# An antibody Fv against glycine cleavage system H protein

The surface this antibody fragment covered on bacterial glycine cleavage system H protein comprised a short helical stretch, neighbouring strands and their connecting loops. It mixed charged, polar and hydrophobic side chains.

Target sequence: MPELDSYRFTRTHEWVCPQGQGEALVGISDHAQSQLGDVIFLELPTVGAHLKAGDRLGAIESVKAASDLYSPASGEVAEVNPALTATPELVNQDPYQTGWLFRLKLEGDLPAGLMDAAAYDSYAQSDPH

Starting binder: VH: QVQLVQSGAEVKKPGASVKVSCKAFGYTFTNNALHWVRQAPGQGLEWVGWINLNFDLTNYAQKFQGRVTMTRDTSISTAYMELSRLRSDDTAVYYCARILKIFPDGSAESYWGQGTMVTVSS VL: DIQMTQSPSSVSASVGDRVTIACRASQSIDNNLNWYQQRPGKAPQLLIYAASNLFSGVPSRFSGSGSGTDFTLTINSLQPEDFATYYCQQDKSTPITFGGGTKLEIK

Co-folded model of the target and the binder:
Amino acid sequence: MPELDSYRFTRTHEWVCPQGQGEALVGISDHAQSQLGDVIFLELPTVGAHLKAGDRLGAIESVKAASDLYSPASGEVAEVNPALTATPELVNQDPYQTGWLFRLKLEGDLPAGLMDAAAYDSYAQSDPH
Amino acid sequence: QVQLVQSGAEVKKPGASVKVSCKAFGYTFTNNALHWVRQAPGQGLEWVGWINLNFDLTNYAQKFQGRVTMTRDTSISTAYMELSRLRSDDTAVYYCARILKIFPDGSAESYWGQGTMVTVSS
Amino acid sequence: DIQMTQSPSSVSASVGDRVTIACRASQSIDNNLNWYQQRPGKAPQLLIYAASNLFSGVPSRFSGSGSGTDFTLTINSLQPEDFATYYCQQDKSTPITFGGGTKLEIK
């Protein structure tokens, strides 16, 4: 389990982790991947697309559900994880590191309403949805 | 309310194929997976595979690879399972099912078809 | 593949009894475990999902517990309509797998 001090979380279970130089990685939490089960397909944004915080960015399909994904921050998509085309199960196996979804070139500061890891853990445990 | 209605019983000879249909009534596409599960007489439940109704993706149990094809026709809300090179041990009731869908509000859905008896005999 | 081992294979019990049925996964499935009831000639019906959540319309005498690899279905104060076969099923990963079933018979 990586240290999550730099990670910030949405109420829809996405995370954003700043990487320096105005960039961040985006993914889904360990709680989210566990609730979904094995990921079998991902609809991810196109490189160069501009996202605003809260925008629907794509979708995730698992054995028992399909859910929309929402951007935790505003910015331009710099890269989509190339490993996920062949190996979407990385999202399940390593959600905070190799299972990242895409990289954003951030447009300003992260939204103020994002949760840190401790707050998110309390939220996820108290919300069985 | 969702209801899954399957085609009628089939009697086949070894070596033939069977195609079972499963028609959905109501809003069946909120869960993207439709499973096929079979049950031989007096036996337990055996997963055959699933099809994603939105993306036309399939996943089959290894035992059925090369013999099963799952398809769908979204215009008539109908899924199909075709099993080829039938053997006597393929005799079973075949179910289509939305095994489980969990919604954000914590509610869940589960729907099973009535089953289709496929009998393989000489 | 995740193997699901269910025990016992059959149980003889009387109306009013308490029955427990065990299910063990060959590896951790977290809480991705469902329980089904199947009456003769009928399709299976969901009782419990995500290990412990009671499905809509299922009587409160049914309960589920466990996480990881070991799970239990409990039926308190058996009723005549509870005599059926029960299956556990994991939905953590494909292939989807079921336990071998537990037939609950009237004594």

All structures and binding outcomes here were predicted from modelled interfaces, and none was measured. Binder residues carry HC (heavy chain) or LC (light chain), numbered sequentially along each chain rather than by an antibody scheme. Each step mutated the working design, the best variant so far. The starting binder could not be placed reliably on the target.

## 1. HC F55R

With HC F55R, predicted binding went up. The binder now took a defined position, with HC Arg55 lying against target Phe41 and forming a salt bridge to target Glu61. Arginine probably suited this spot because its flat, charged tip can engage both an aromatic ring and a carboxylate. This became the working design.

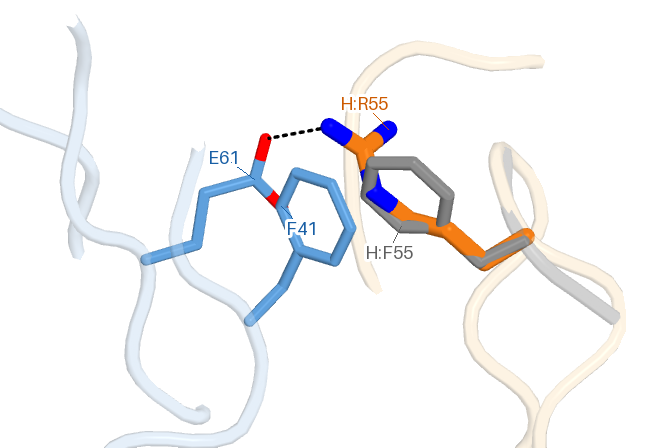
HC F55R beside target Phe41 and Glu61, with the old binder laid onto the new pose, the old side chain gray, the new one orange and target residues blue. Here and below, any dashes link polar atoms that lie close in one sampled model; the description keeps to bonds found in a majority of the models.

## 2. HC I102W and LC N32I

When HC I102W and LC N32I were modelled, the complex was greatly destabilized. HC Ile102 had shared a backbone hydrogen bond with target Lys64, while LC Asn32 had hydrogen-bonded to that lysine and the target Ser34 backbone. The variant had no dependable placement and was dropped. Added bulk, the lost amide or both could have been responsible.

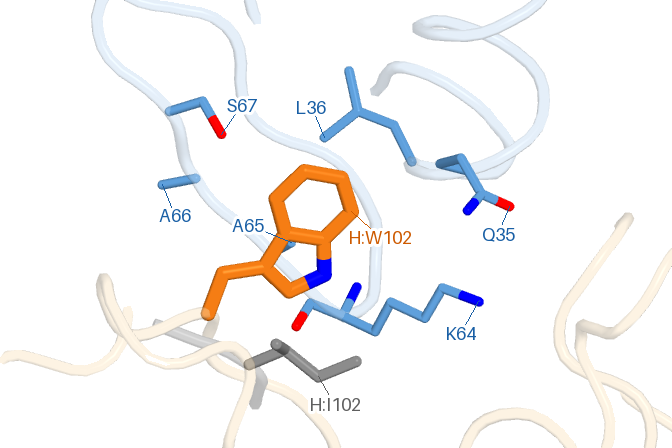
HC I102W, laid onto the earlier design's pose, near target Gln35, Leu36 and Lys64 to Ser67.

## 3. HC R55N and LC D91F

The variant with HC R55N and LC D91F appeared a far weaker binder in the model, and its position became uncertain. The mutations removed the charges behind the salt bridges from HC Arg55 to target Glu61 and from LC Asp91 to target Lys64. Either loss might have been decisive, and neither mutation was kept.

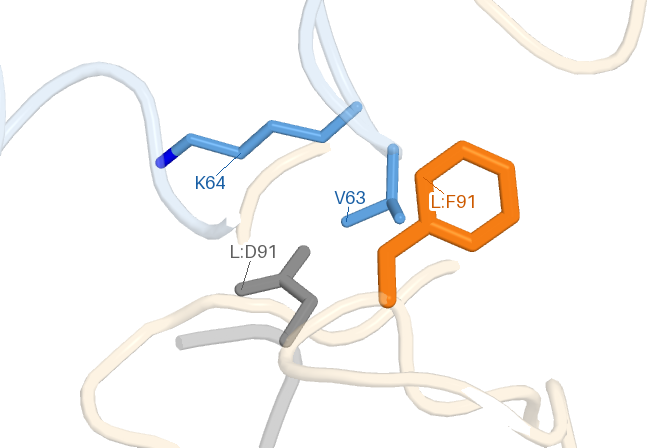
LC D91F with target Val63 and Lys64.

## 4. LC N31D

For this binder, LC N31D was predicted to be roughly neutral. LC Asn31 had grazed target Gln35, and the aspartate only grazed target Ser34. Such marginal contact apparently gave the new charge little to do, and asparagine stayed.

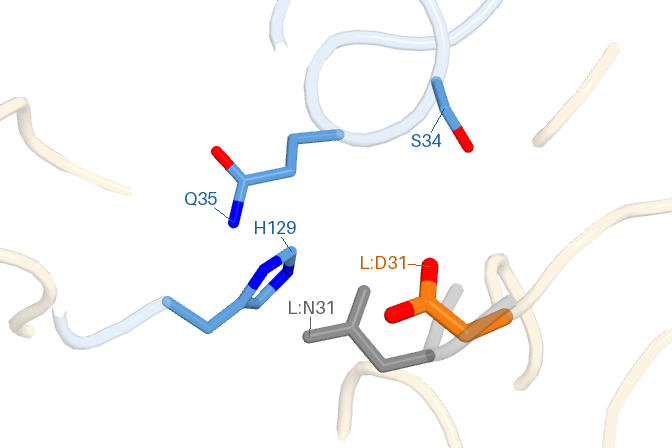
LC N31D with target Ser34, Gln35 and His129.

## 5. HC R55K

Given HC R55K, the binder was expected to bind far worse. HC Arg55 had engaged target Phe41 and Glu61, but the lysine variant could not be positioned reliably. Positive charge alone therefore seemed insufficient, perhaps because lysine lacks arginine's broad, planar hydrogen-bonding group. Arginine was retained.

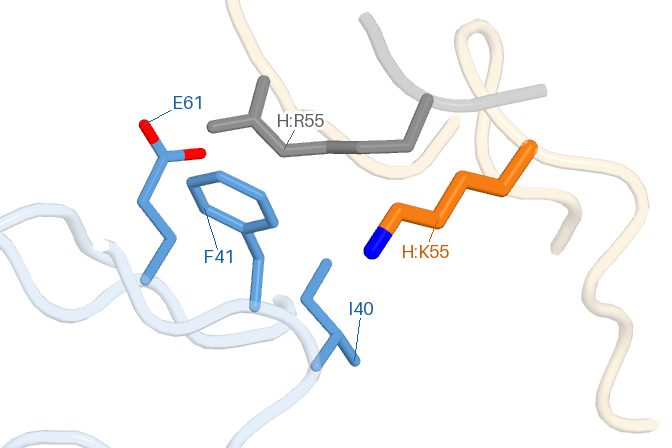
HC R55K with target Ile40, Phe41 and Glu61.

## 6. LC N32L

The LC N32L variant's computed affinity fell far below the working design's, and no trustworthy placement emerged. Leucine resembles asparagine in size, but its side chain cannot hydrogen-bond to target Lys64 or the target Ser34 backbone. This suggested that polarity mattered here, and the mutation was discarded.

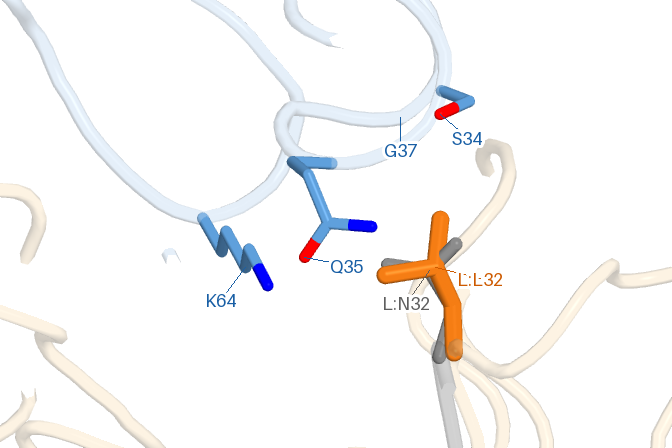
LC N32L with target Ser34, Gln35, Gly37 and Lys64.

## 7. HC L100Q

With HC L100Q, predicted binding went down. HC Leu100 had rested against target Lys64, whereas glutamine scarcely reached it. Lysine carries its charge on a long hydrocarbon stem, which probably preferred a nonpolar neighbour. Leucine stayed.

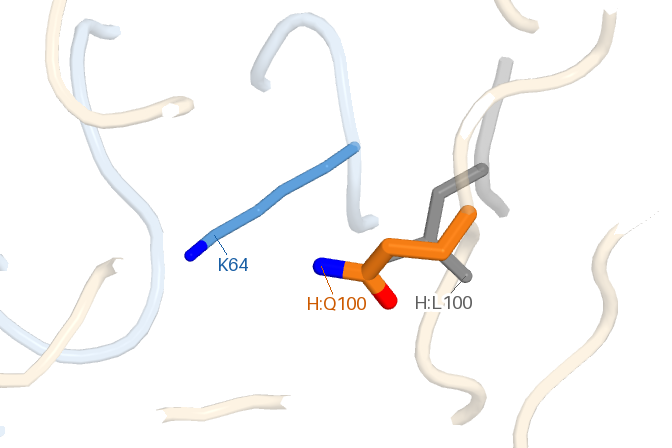
HC L100Q with target Lys64.

## 8. HC I102L and HC P104L

Modelling HC I102L with HC P104L gave a less stable complex. HC Leu102 preserved the backbone bond to target Lys64, and HC Leu104 leaned on target Ser67 where proline had skimmed target Ala66. Elsewhere, LC Asp30 lost its hydrogen bond to target Ser34. Removing proline may have loosened the loop, but the two mutations' effects could not be separated. Both were dropped.

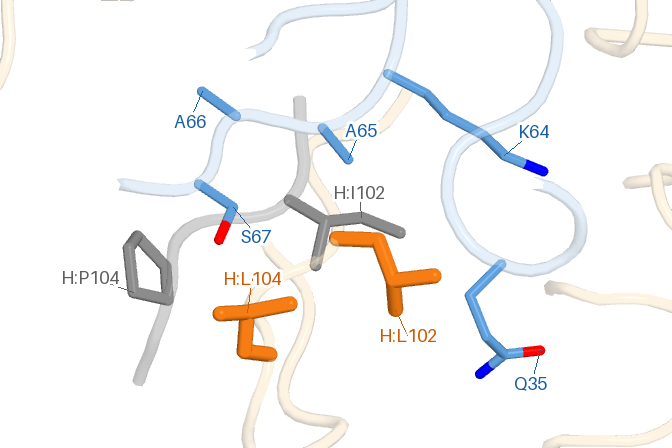
HC I102L and HC P104L with target Gln35 and Lys64 to Ser67.

## 9. HC N52H

The HC N52H variant appeared a much stronger binder in the model. HC Asn52 had only brushed target Ile40 and Glu61, while histidine hydrogen-bonded to that glutamate, plausibly through its longer reach. HC His35 also settled against target Val63, and HC Leu57 against target Phe41, suggesting a closer fit across the patch. This became the working design.

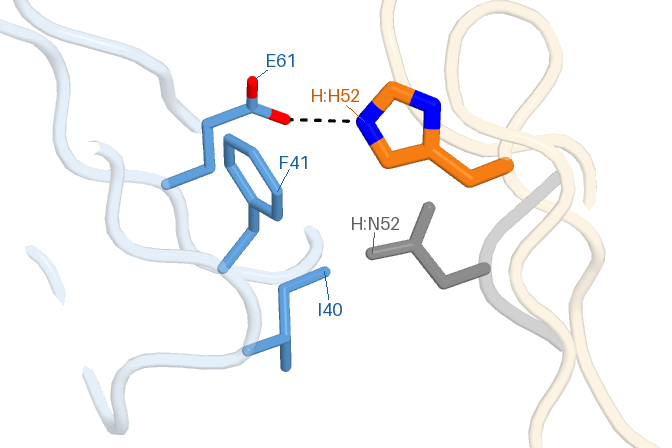
HC N52H with target Ile40, Phe41 and Glu61.

## 10. HC R55Q and HC P104G

Together, HC R55Q and HC P104G hindered predicted binding. HC Gln55 still lay against target Phe41 but, being neutral, lost the salt bridge to target Glu61. HC Gly104 gave up proline's faint contacts with target Ala66 and His129. Lost charge and added loop flexibility were both plausible causes, and the pair was set aside.

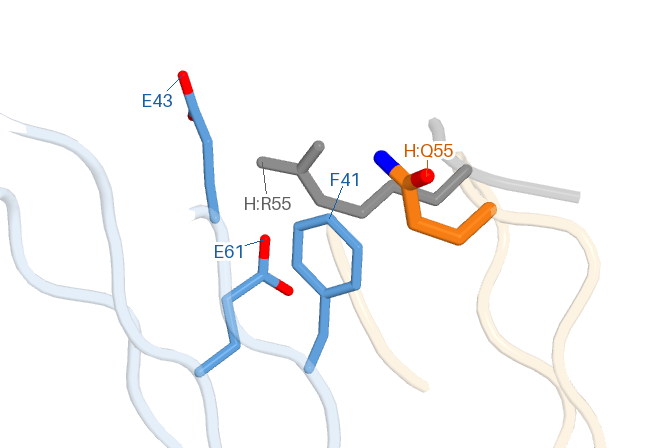
HC R55Q with target Phe41, Glu43 and Glu61.

## 11. HC G106A

Given HC G106A, the binder was expected to bind worse. Alanine lost only glycine's light touch on target His129, but other contacts shifted. The backbone bond to target Lys64 moved from HC Ile102 to HC Lys101, and LC Lys92 lost its salt bridge to target Asp38. Meanwhile, HC His35 gained a hydrogen bond to the target Val63 backbone, and HC Leu100 met target Ala65. Glycine, which was kept, may have allowed a loop shape that alanine disfavored.

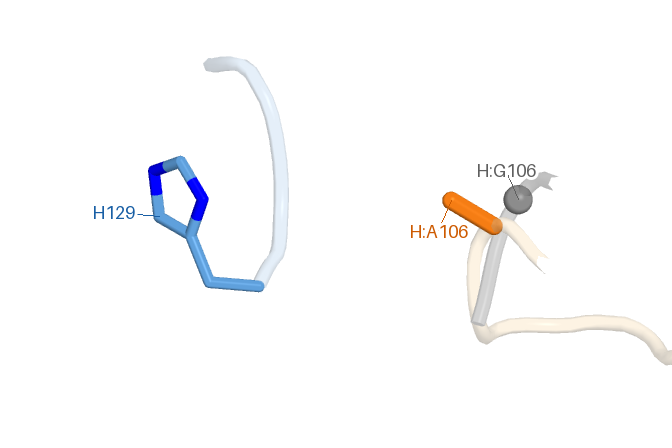
HC G106A with target His129.

## 12. HC D105Q and LC S93Y

With HC D105Q and LC S93Y, computed affinity was on par with the working design's. HC Gln105 brushed target His129 where aspartate had made no lasting contact, and LC Tyr93, like serine, only skimmed target Asp38. That aspartate gained a hydrogen bond from the LC Thr94 backbone but lost its salt bridge to LC Lys92, possibly an even trade. Neither mutation was adopted.

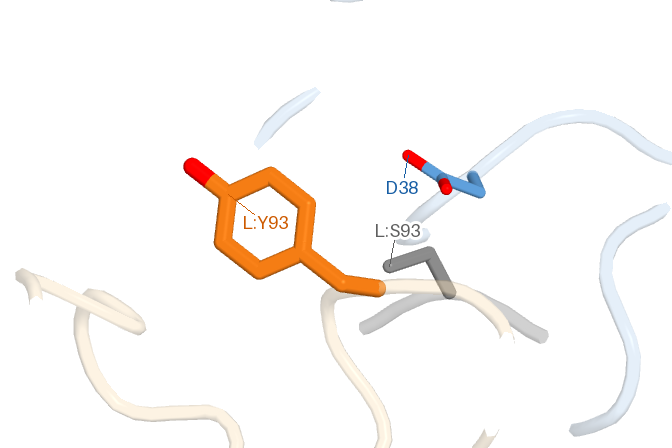
LC S93Y with target Asp38.

## 13. HC S107K and LC K92R

With HC S107K and LC K92R, predicted binding stayed about level. HC position 107 made no consistent contact either way. LC Arg92 kept lysine's backbone bond and salt bridge to target Asp38 and added a hydrogen bond to target Gln33, without evident benefit. The working design was unchanged.

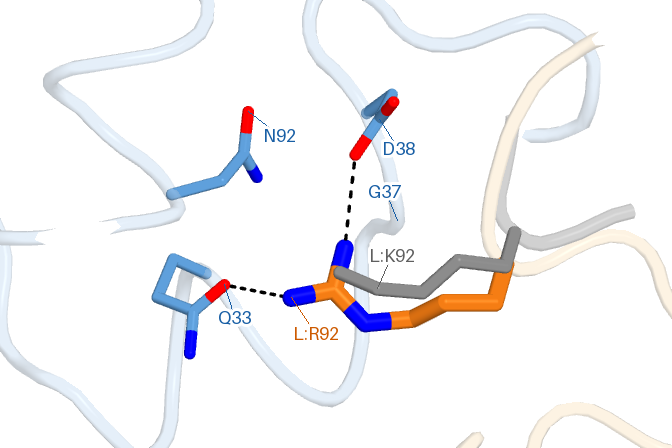
LC K92R with target Gln33, Gly37, Asp38 and Asn92.

## 14. LC D30Y and LC I96L

When LC D30Y and LC I96L were modelled, the complex was stabilized. LC Asp30 had hydrogen-bonded to target Ser34, whereas tyrosine lay against that serine and hydrogen-bonded to target Gln33. LC position 96 remained in slight contact with target Val63. Tyrosine's broad ring and polar tip plausibly suited the helix, although neither mutation was tested alone. Both entered the working design.

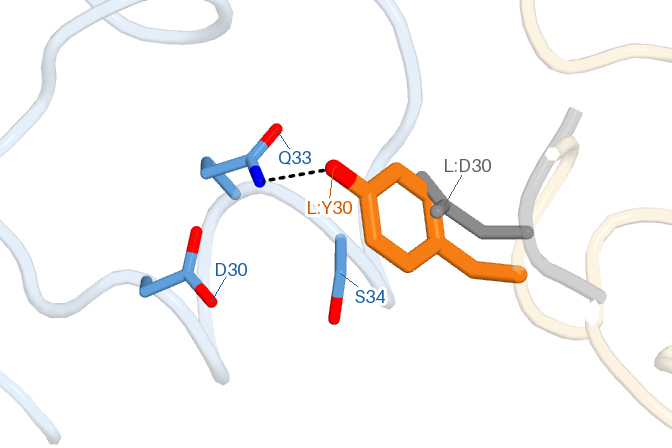
LC D30Y with target Asp30, Gln33 and Ser34.

## 15. HC N32P and LC N32L

The variant with HC N32P and LC N32L appeared a weaker binder in the model. HC Pro32 pressed against target Ser62, Val63 and Lys64, which asparagine had only brushed, and HC Ile102 gained packing with that lysine. However, LC Leu32 traded hydrogen bonds to target Ser34 and Lys64 for contact with target Gln35, and LC Asn31 lost its hydrogen bond to that glutamine. The extra packing apparently could not replace the polar contacts, and the pair was dropped.

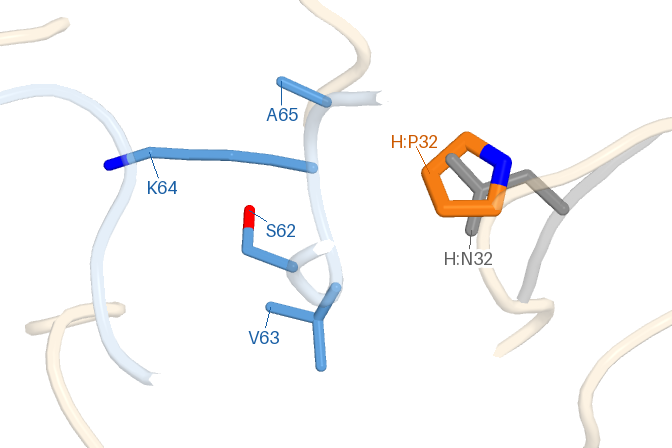
HC N32P with target Ser62, Val63, Lys64 and Ala65.

## 16. LC S93K

LC S93K made little difference to predicted binding. LC Ser93 by now hydrogen-bonded to target Asp38, and lysine lay against that residue without forming a salt bridge. LC Tyr30 also lost its hydrogen bond to target Gln33. The contacts did not explain why these losses were tolerated. Serine stayed.

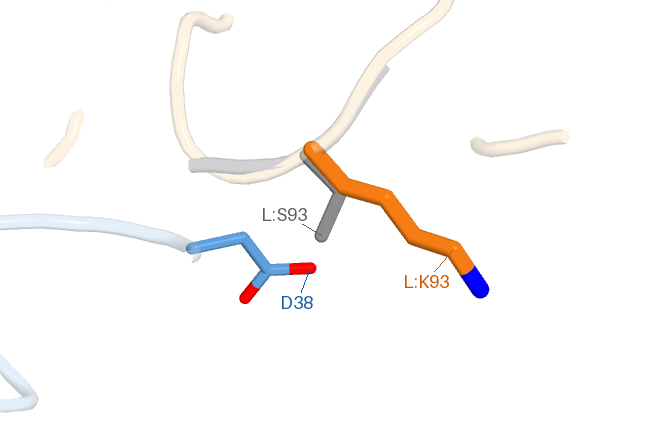
LC S93K with target Asp38.

## 17. HC L100E

Given HC L100E, the binder was expected to bind worse. Leucine's close contact with target Lys64 gave way to glancing contacts with target Val63 and Lys64, and no salt bridge formed. HC His35 lost its packing against target Val63, although HC Ile102 gained some against the lysine. Like glutamine earlier, glutamate pointed to a nonpolar preference here, and leucine was retained.

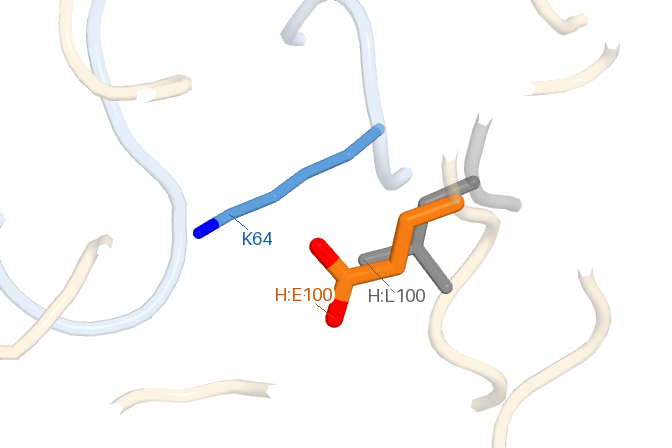
HC L100E with target Lys64.

## What the target favored

The best design carried HC N52H, HC F55R, LC D30Y and LC I96L, and was predicted to bind far better than the start.

Final binder: VH: QVQLVQSGAEVKKPGASVKVSCKAFGYTFTNNALHWVRQAPGQGLEWVGWIHLNRDLTNYAQKFQGRVTMTRDTSISTAYMELSRLRSDDTAVYYCARILKIFPDGSAESYWGQGTMVTVSS VL: DIQMTQSPSSVSASVGDRVTIACRASQSIYNNLNWYQQRPGKAPQLLIYAASNLFSGVPSRFSGSGSGTDFTLTINSLQPEDFATYYCQQDKSTPLTFGGGTKLEIK

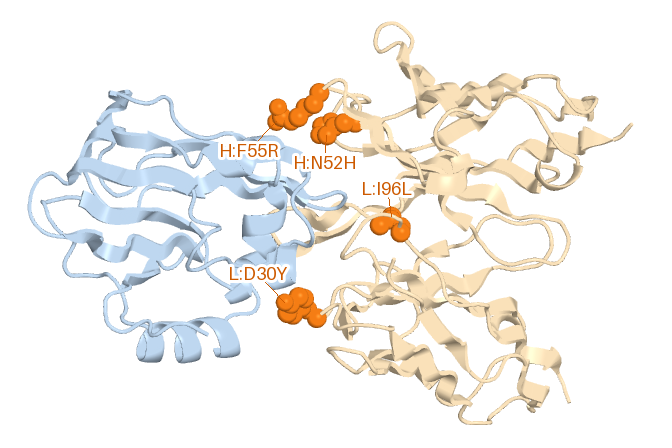
The whole final complex, with the target pale blue, the binder pale orange and side chains that differ from the start as orange spheres.

Around target Phe41 and Glu61, the predictions favored HC Arg55 for combined packing and charge, and HC His52 for hydrogen bonding. HC His35, HC Trp50 and HC Leu57 covered the hydrophobic patch of target Ile40, Phe41 and Val63.

Target Lys64 was held by partners of several kinds: acidic LC Asp91, polar LC Asn32, nonpolar HC Leu100 and the HC Ile102 backbone. Along target Gln33 to Gln35, the favored design offered aromatic LC Tyr30 and the amides of LC Asn31 and LC Asn32. Target Asp38 paired with LC Ser93 and a basic residue at LC position 92, where lysine and arginine both appeared acceptable.

The predictions argued against replacing HC Arg55, even with lysine, making LC position 32 hydrophobic, making HC position 100 polar, or enlarging HC Gly106. They also favored keeping HC Pro104, though only on the evidence of paired mutations. The substitutions tried at LC positions 31 and 93 and HC positions 105 and 107 were tolerated but brought no predicted gain.